# A minibinder along the strand edge of RdgC

The starting design is an 81-residue minibinder that lays a strand alongside recombination-associated protein RdgC from Vogesella mureinivorans. All structures and binding effects described here come from computation, not experiment.

Target: MFFKQLSFFQLSPEFVIDSDKLRERLAARPFTPPGGLDWFGEGWVPPAAHIDGPLYEARGYRLVTLRREDKVLPAGVIREFLDKKVAEIEAGELRKVGRKEKLALKEQITDDLLPRAFTRTNRVMAYIDDTRSWLMVDSSTASKAENLVSTLREALPPFPCKLPRT

Starting binder: QSGYVEGHYRFPLNLSKKEAKEAFPKFIKWAKKNGYKFKKSDKELKDYVDKALKSVKNPKSIKKAIIQILIYIARFMFIKQ

Co-folded model of the target and the binder:
């Protein structure tokens, strides 16, 4: 059973993509795995293994792929470590741990666990045809498709607000 | 909103063949409502959809077939004069 959707977006008919600029801008935000204290890493990757670079152009459309890796560190795991640490301090120092100190401990525990967290990978692929004014996004959810559209905007020139047409 | 996108249609991919046959006319109607014109008639598009879906033998291939059909239909869509 497949749980994916295809989101079809209508592009503004006046919008024209410069391939060289697009390729350059996509290459400026390459995918990098999340660093030790990062919750995620996100960036453009080649759409297929045989393609060199983040943009594939074929037969009147363009193909791009956004990769994201998210750290898997559930709030319940952090809470278990926090509760254990608080209990150790309260028993060992015979005092209560206040709210402000609990927040600091939670941050310390999170920073200690993040570099060791496993990651979950996701890829979102998009097909772009600005000649025919459409963009198709193959993703598991609508929010991932909208994230690609928003991220792709960063690789496109600024699009000013339309003025009313007379 | 991003400013370069004016409309959005969500096409589900977890469909049976029967559901897919019914989904494409809805997409085409949405596209026409949003200013797209087609270089193919509704009958020509329907005939292609029906033929392409009939040729799908493996249920796991329906998603791929739907995407391929949408790309095919999109070749005949235009908005500019």
């Amino acid at each position: 059973m497949f749980f994916k959707q295809l989101s079809f977006f209508q592009l503004s008919p006046e919008f024209v993509i410069d391939s060289d600029k697009l390729r350059e801008r996509l290459a400026a935000r390459p995918f990098t795995p999340p660093g030790g204290l990062d919750w995620f890493g996100e960036g453009w990757v080649p759409p297929a293994a045989h393609i060199d670079g983040p943009l594939y152009e074929a037969r009147g459309y363009r193909l791009v792929t956004l990769r994201r890796e998210d750290k898997v560190l559930p709030a319940g795991v952090i809470r278990e470590f926090l509760d254990k640490k608080v209990a150790e301090i309260e028993a060992g120092e015979l005092r209560k741990v206040g709210r402000k100190e609990k927040l600091a401990l939670k941050e310390q525990i999170t920073d200690d666990l993040l570099p060791r967290a496993f990651t979950r990978t996701n890829r979102v692929m998009a097909y772009i045809d600005d000649t025919r004014s459409w963009l198709m996004v193959d993703s598991s959810t609508a929010s991932k498709a909208e994230n690609l559209v928003s991220t792709l905007r960063e690789a496109l020139p600024p699009f000013p607000c339309k003025l009313p047409r007379t | 909103q991003s400013g370069y996108v004016e409309g959005h249609y969500r096409f589900p991919l977890n469909l049976s063949k029967k559901e897919a046959k019914e989904a494409f006319p809805k997409f085409i109607k949405w596209a026409k409502k949003n200013g797209y014109k087609f270089k193919k008639s509704d009958k020509e598009l329907k005939d292609y959809v029906d033929k392409a879906l009939k040729s799908v033998k493996n249920p796991k291939s329906i998603k791929k077939a739907i995407i391929q059909i949408l790309i095919y239909i999109a070749r005949f869509m235009f908005i500019k004069q």

Binder residues from Glu6 to Leu13 form backbone hydrogen bonds with the target between Gln10 and Lys4. The binder's Tyr4 rests in a largely hydrophobic patch that includes target Leu11, Phe15 and Leu156. Its Phe27, Trp30 and Tyr36 gather around target Phe8, while its third helix lies across neighbouring strands. This design is the first baseline, the best so far, on which each variant is built and against which it is judged.

## The aromatic cluster and the polar rim

Together, F27L, Y36F and A74R are predicted to diminish binding sharply. No reliable pose emerges, so explanations are inferences. Leucine offers target Phe8 less surface, phenylalanine lacks the hydroxyl with which Tyr36 bonds to the target's Ser133 backbone, and arginine may crowd the spot where Ala74 meets target Trp134.

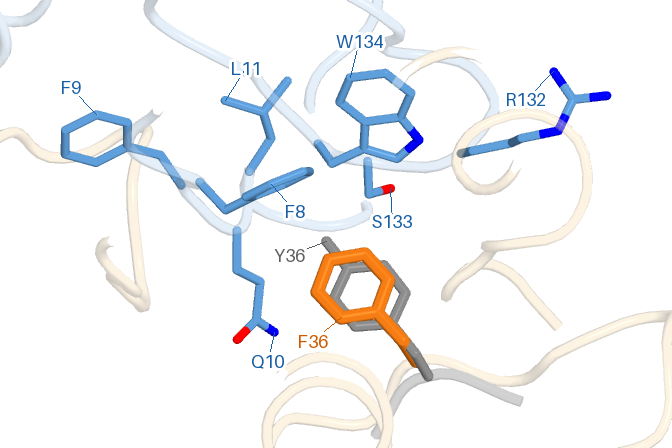
Y36F near target Phe8, Gln10 and Ser133, with the old side chain gray, the new one orange and target residues blue. Throughout, dashed lines are the polar contacts of just the one model drawn; the description keeps to bonds found in a majority of the models.

The variant carrying N34D and R75E is inferior by the score. Asp34 loses the backbone hydrogen bond to target Gln10. Glu75 keeps its bond to target Arg132 and removes a positive charge near target Arg59, but forms no salt bridge. Relieving that apparent repulsion is not enough in this pairing.

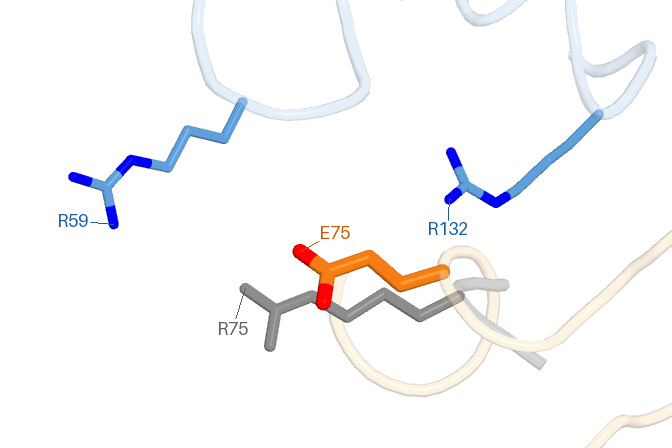
R75E beside target Arg59 and Arg132.

With K60S, M77E and I79V, predicted binding is essentially unchanged. Position 60 has no lasting contact before or after. Positions 77 and 79 let go of target Phe8, Pro13 and Ser133, while binder Phe78 moves onto Phe8, which may compensate. The baseline stays.

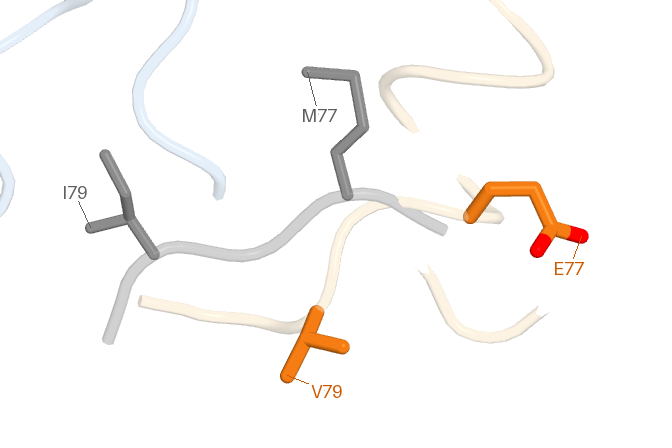
I79V and M77E, with the old binder laid onto the new pose and no target residue close enough to draw.

## The terminal loops and the third helix

Combining Y4H, R75E and I79D is predicted to impair binding severely. The smaller, more polar His4 gives up tyrosine's hydrophobic packing and its hydrogen bonds to target Ser12 and Val149. Asp79 only grazes target Pro13, and Glu75 again retains its bond to Arg132. The vacated patch is a plausible cause, though the mutations cannot be separated.

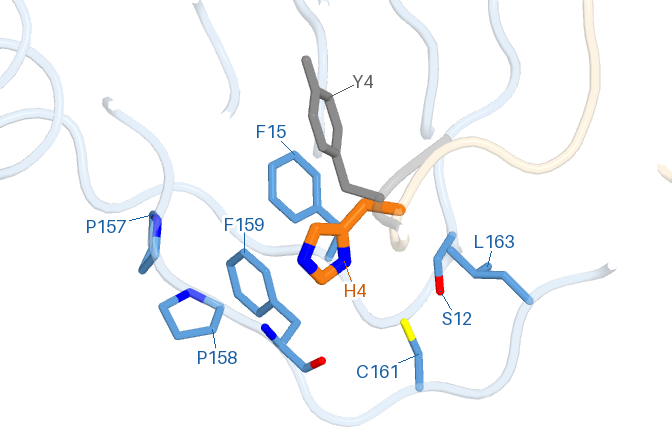
Y4H near target Ser12, Phe15 and Leu163.

The pair Q1S and I71L is predicted to boost binding. Position 1 makes no persistent contact in either form. Ile71 touches only target Tyr127, whereas Leu71 also reaches Tyr61 and Trp134. Leucine branches farther from the backbone and may fit this aromatic surface better, although it is not tested alone. Both mutations enter the baseline.

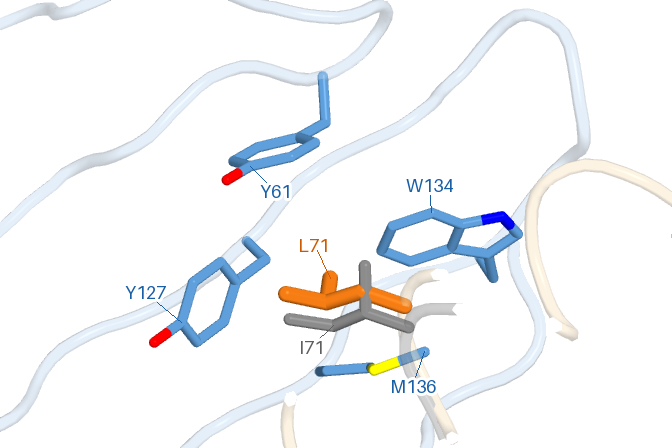
I71L among target Tyr61, Tyr127, Trp134 and Met136.

A variant with S2D and I79P is predicted to bind more weakly. Asp2 loses the backbone hydrogen bond to target Arg153, and Pro79 trades target Gln10 and Ser133 for Arg132. Binder Tyr4 and Glu6 also shed hydrogen bonds, suggesting a loosened N-terminal segment.

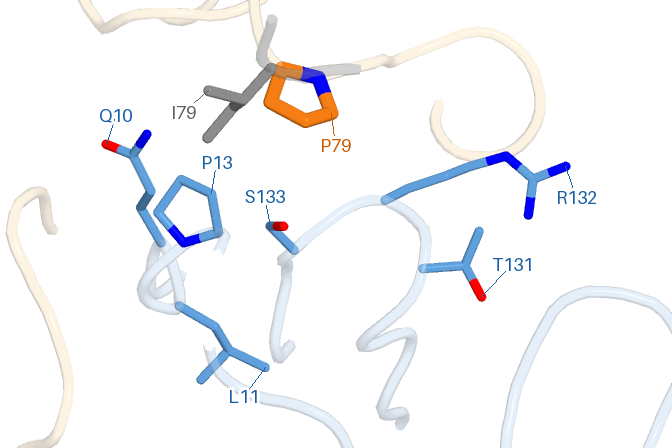
I79P near target Gln10, Arg132 and Ser133.

S2L with G3L leaves the score about level, and neither is kept. Leu2 loses the bond to target Arg153, but Leu3 makes one and settles against Leu11, Phe15, Leu152 and Leu156, which glycine did not engage. Binder Tyr4 meanwhile releases Leu11 and Phe15. The new side chain seems to replace existing packing more than add to it.

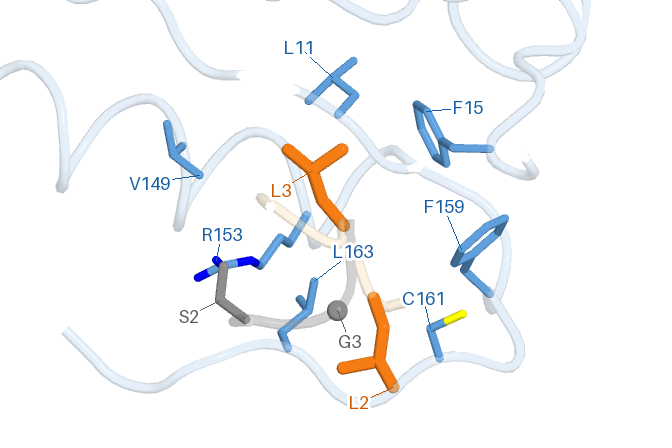
G3L and S2L near target Leu11, Phe15 and Arg153.

Predicted binding is greatly diminished by S2D, F27Y and L70R, and the complex cannot be modelled with confidence. Arginine would bring charge to the nonpolar site where Leu70 meets target Leu6 and Met136, and tyrosine would add a hydroxyl near target Phe8. Either could be costly, as could losing Ser2's bond to Arg153.

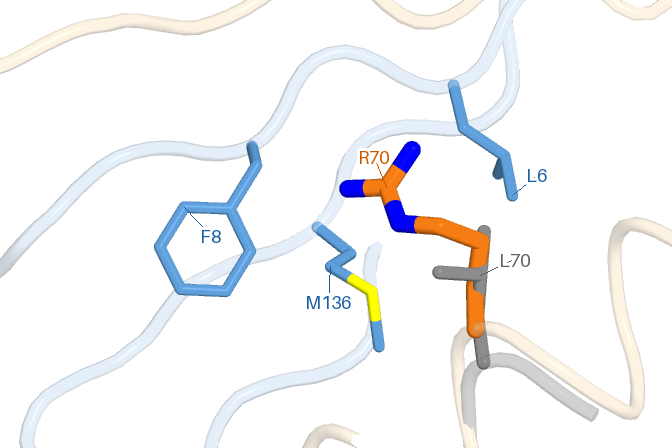
L70R beside target Leu6, Phe8 and Met136.

## The paired strand and its flanks

The combination of H8L, Y9F and L13K is superior by the score and becomes the baseline. Leu8 gives up histidine's hydrogen bond to target Ser7 but still lies against Ser7 and Phe9, a ring well suited to a nonpolar neighbour. Binder Phe9 preserves the backbone pairing with target Phe8. Lys13 relinquishes target Lys4 and Leu6, stays against Gln5 and donates a hydrogen bond to the Ser140 backbone. The gain belongs to the set as a whole.

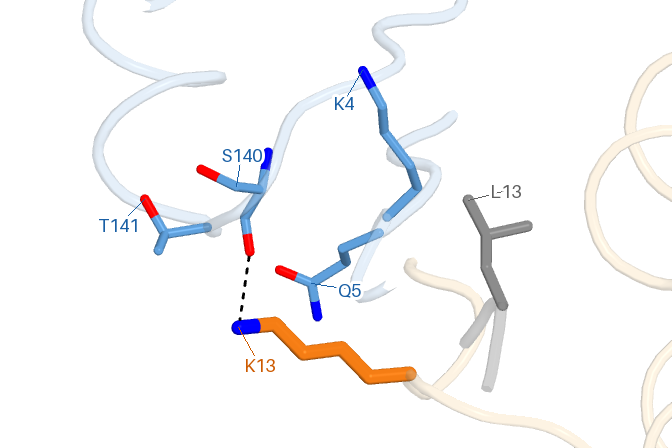
L13K near target Lys4, Gln5 and Ser140, with the old binder laid onto the new pose.

F11H plus Y36S is predicted to bind far more weakly, and yields no dependable pose. In the baseline, Phe11 pairs with and rests against target Leu6, while Tyr36 contacts Gln10 and Ser133. Histidine is less hydrophobic, and serine is probably too short for its hydroxyl to stand in for tyrosine's.

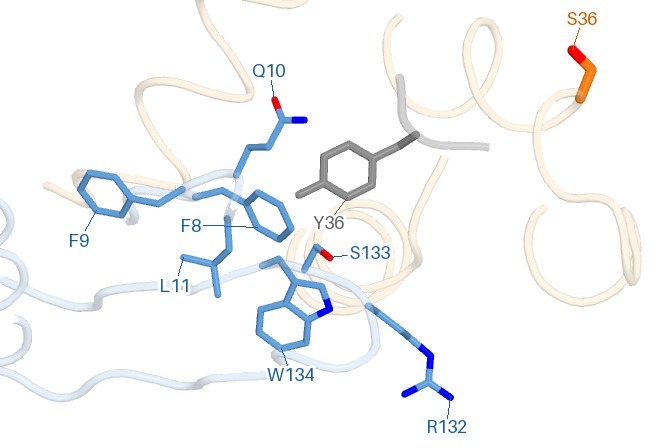
Y36S near target Gln10 and Ser133, with the variant laid onto the earlier design's pose.

The reversions L8H and K13L, joined by K63R, are predicted to impair binding. His8 and Leu13 recover their original contacts, and the bond to target Ser140 disappears. Arg63 gains a salt bridge with target Asp138 but sits near the like charge of Lys4, while binder Glu6 loses its hold on Ser12. The outcome is consistent with a benefit from Leu8 or Lys13, though the arginine clouds the comparison.

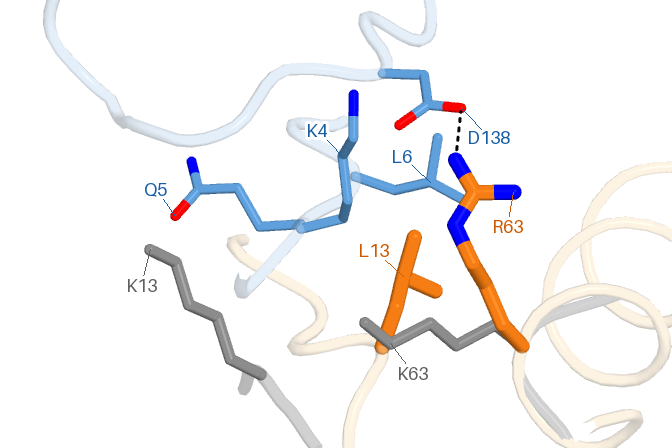
K13L and K63R near target Lys4, Leu6 and Asp138, with the old binder laid onto the new pose.

N34D and L70A make no appreciable difference by the score and are not retained. This time Asp34 keeps the backbone bond to target Gln10, so aspartate does not necessarily break it. Ala70 still touches target Met136, and binder Leu71 and Ala74 gain contacts with Trp134. Position 70 apparently tolerates a small nonpolar residue.

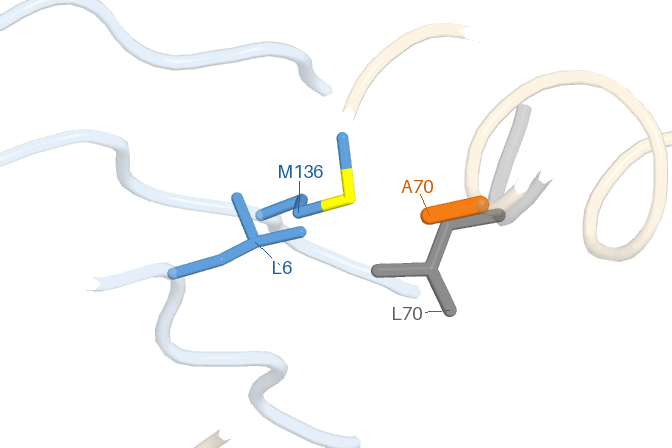
L70A beside target Leu6 and Met136.

The score rates the variant with Y4I and F9V as inferior. Ile4 abandons the hydrophobic patch for target Lys162 and has no hydroxyl to offer the Val149 backbone. Val9 remains paired with target Phe8, but binder Glu6 loses its backbone bond to Gln10. Hydrophobicity alone may be insufficient at position 4.

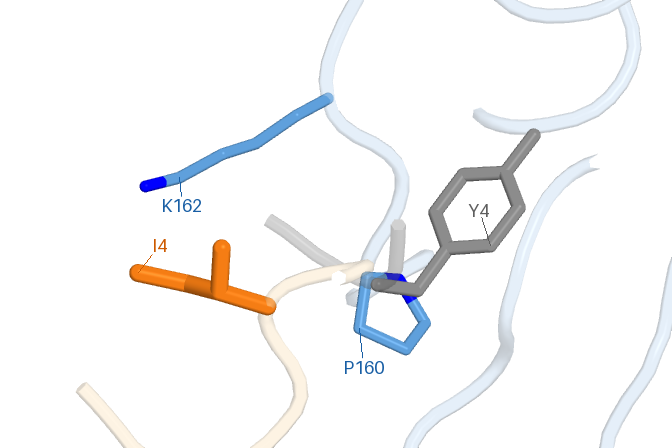
Y4I near target Pro160 and Lys162, with the old binder laid onto the new pose.

S2R together with R10F is predicted to diminish binding. Position 2 only brushes target Arg153 in either form. Arg10, in the baseline, hydrogen-bonds to target Ser7 and forms a salt bridge with Glu146. Phenylalanine lies against Gln5 and Ser7 but can supply neither polar interaction, which may explain the decline.

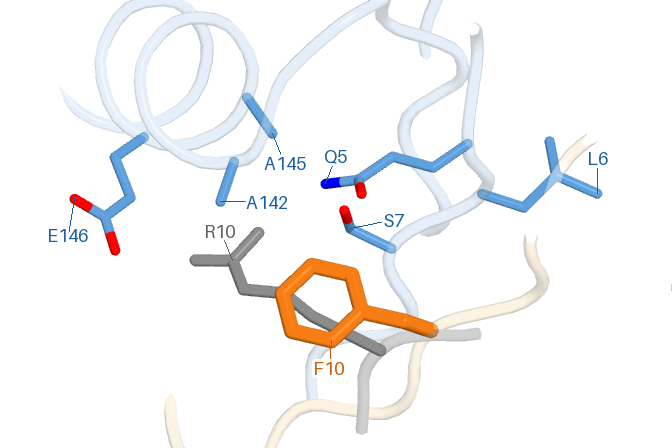
R10F near target Gln5, Ser7 and Glu146.

With F9K and R75K, the binder is predicted to bind much more weakly. Both positions keep their backbone bonds, to target Phe8 and Arg132 respectively, so their own contacts do not explain the drop. Binder Tyr4 loses its links to Val149 and Phe159, and a charge at position 9 might unsettle the binder's fold.

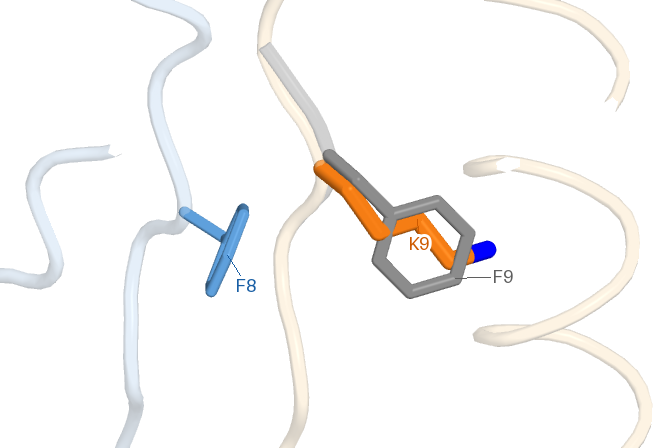
F9K opposite target Phe8.

## The assembled interface

The best design carries Q1S, H8L, Y9F, L13K and I71L. It is far superior to the start by the score, and its interface is modelled with confidence.

Final binder: SSGYVEGLFRFPKNLSKKEAKEAFPKFIKWAKKNGYKFKKSDKELKDYVDKALKSVKNPKSIKKAIIQILLYIARFMFIKQ

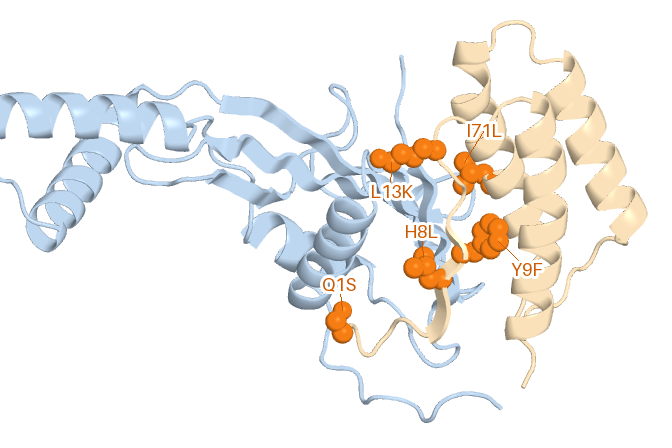
The final complex, with the target pale blue, the binder pale orange and side chains that differ from the start as orange spheres.

Since every variant combines mutations, preferences at single positions remain inferences. The predictions favor a binder strand paired with the target from Leu6 to Gln10. Along it, they favor nonpolar Leu8 against target Phe9, an aromatic ring at position 9, Arg10 for target Glu146, Phe11 over target Leu6, and Lys13 reaching target Ser140. Beside the strand, Tyr4 supplies both a ring for the hydrophobic patch and a hydroxyl for the Val149 backbone. Binder Phe27, Trp30 and Tyr36 cover the region of target Phe8 and Gln10, and Leu71 suits target Tyr61 and Tyr127.

The same predictions argue against shrinking the aromatic residues at positions 4, 9, 11, 27 and 36, removing the charge at 10, or introducing charge at 9, 70 or 74. Extra bulk at positions 2 and 3 brings no expected gain, while positions 60 and 77 appear more forgiving.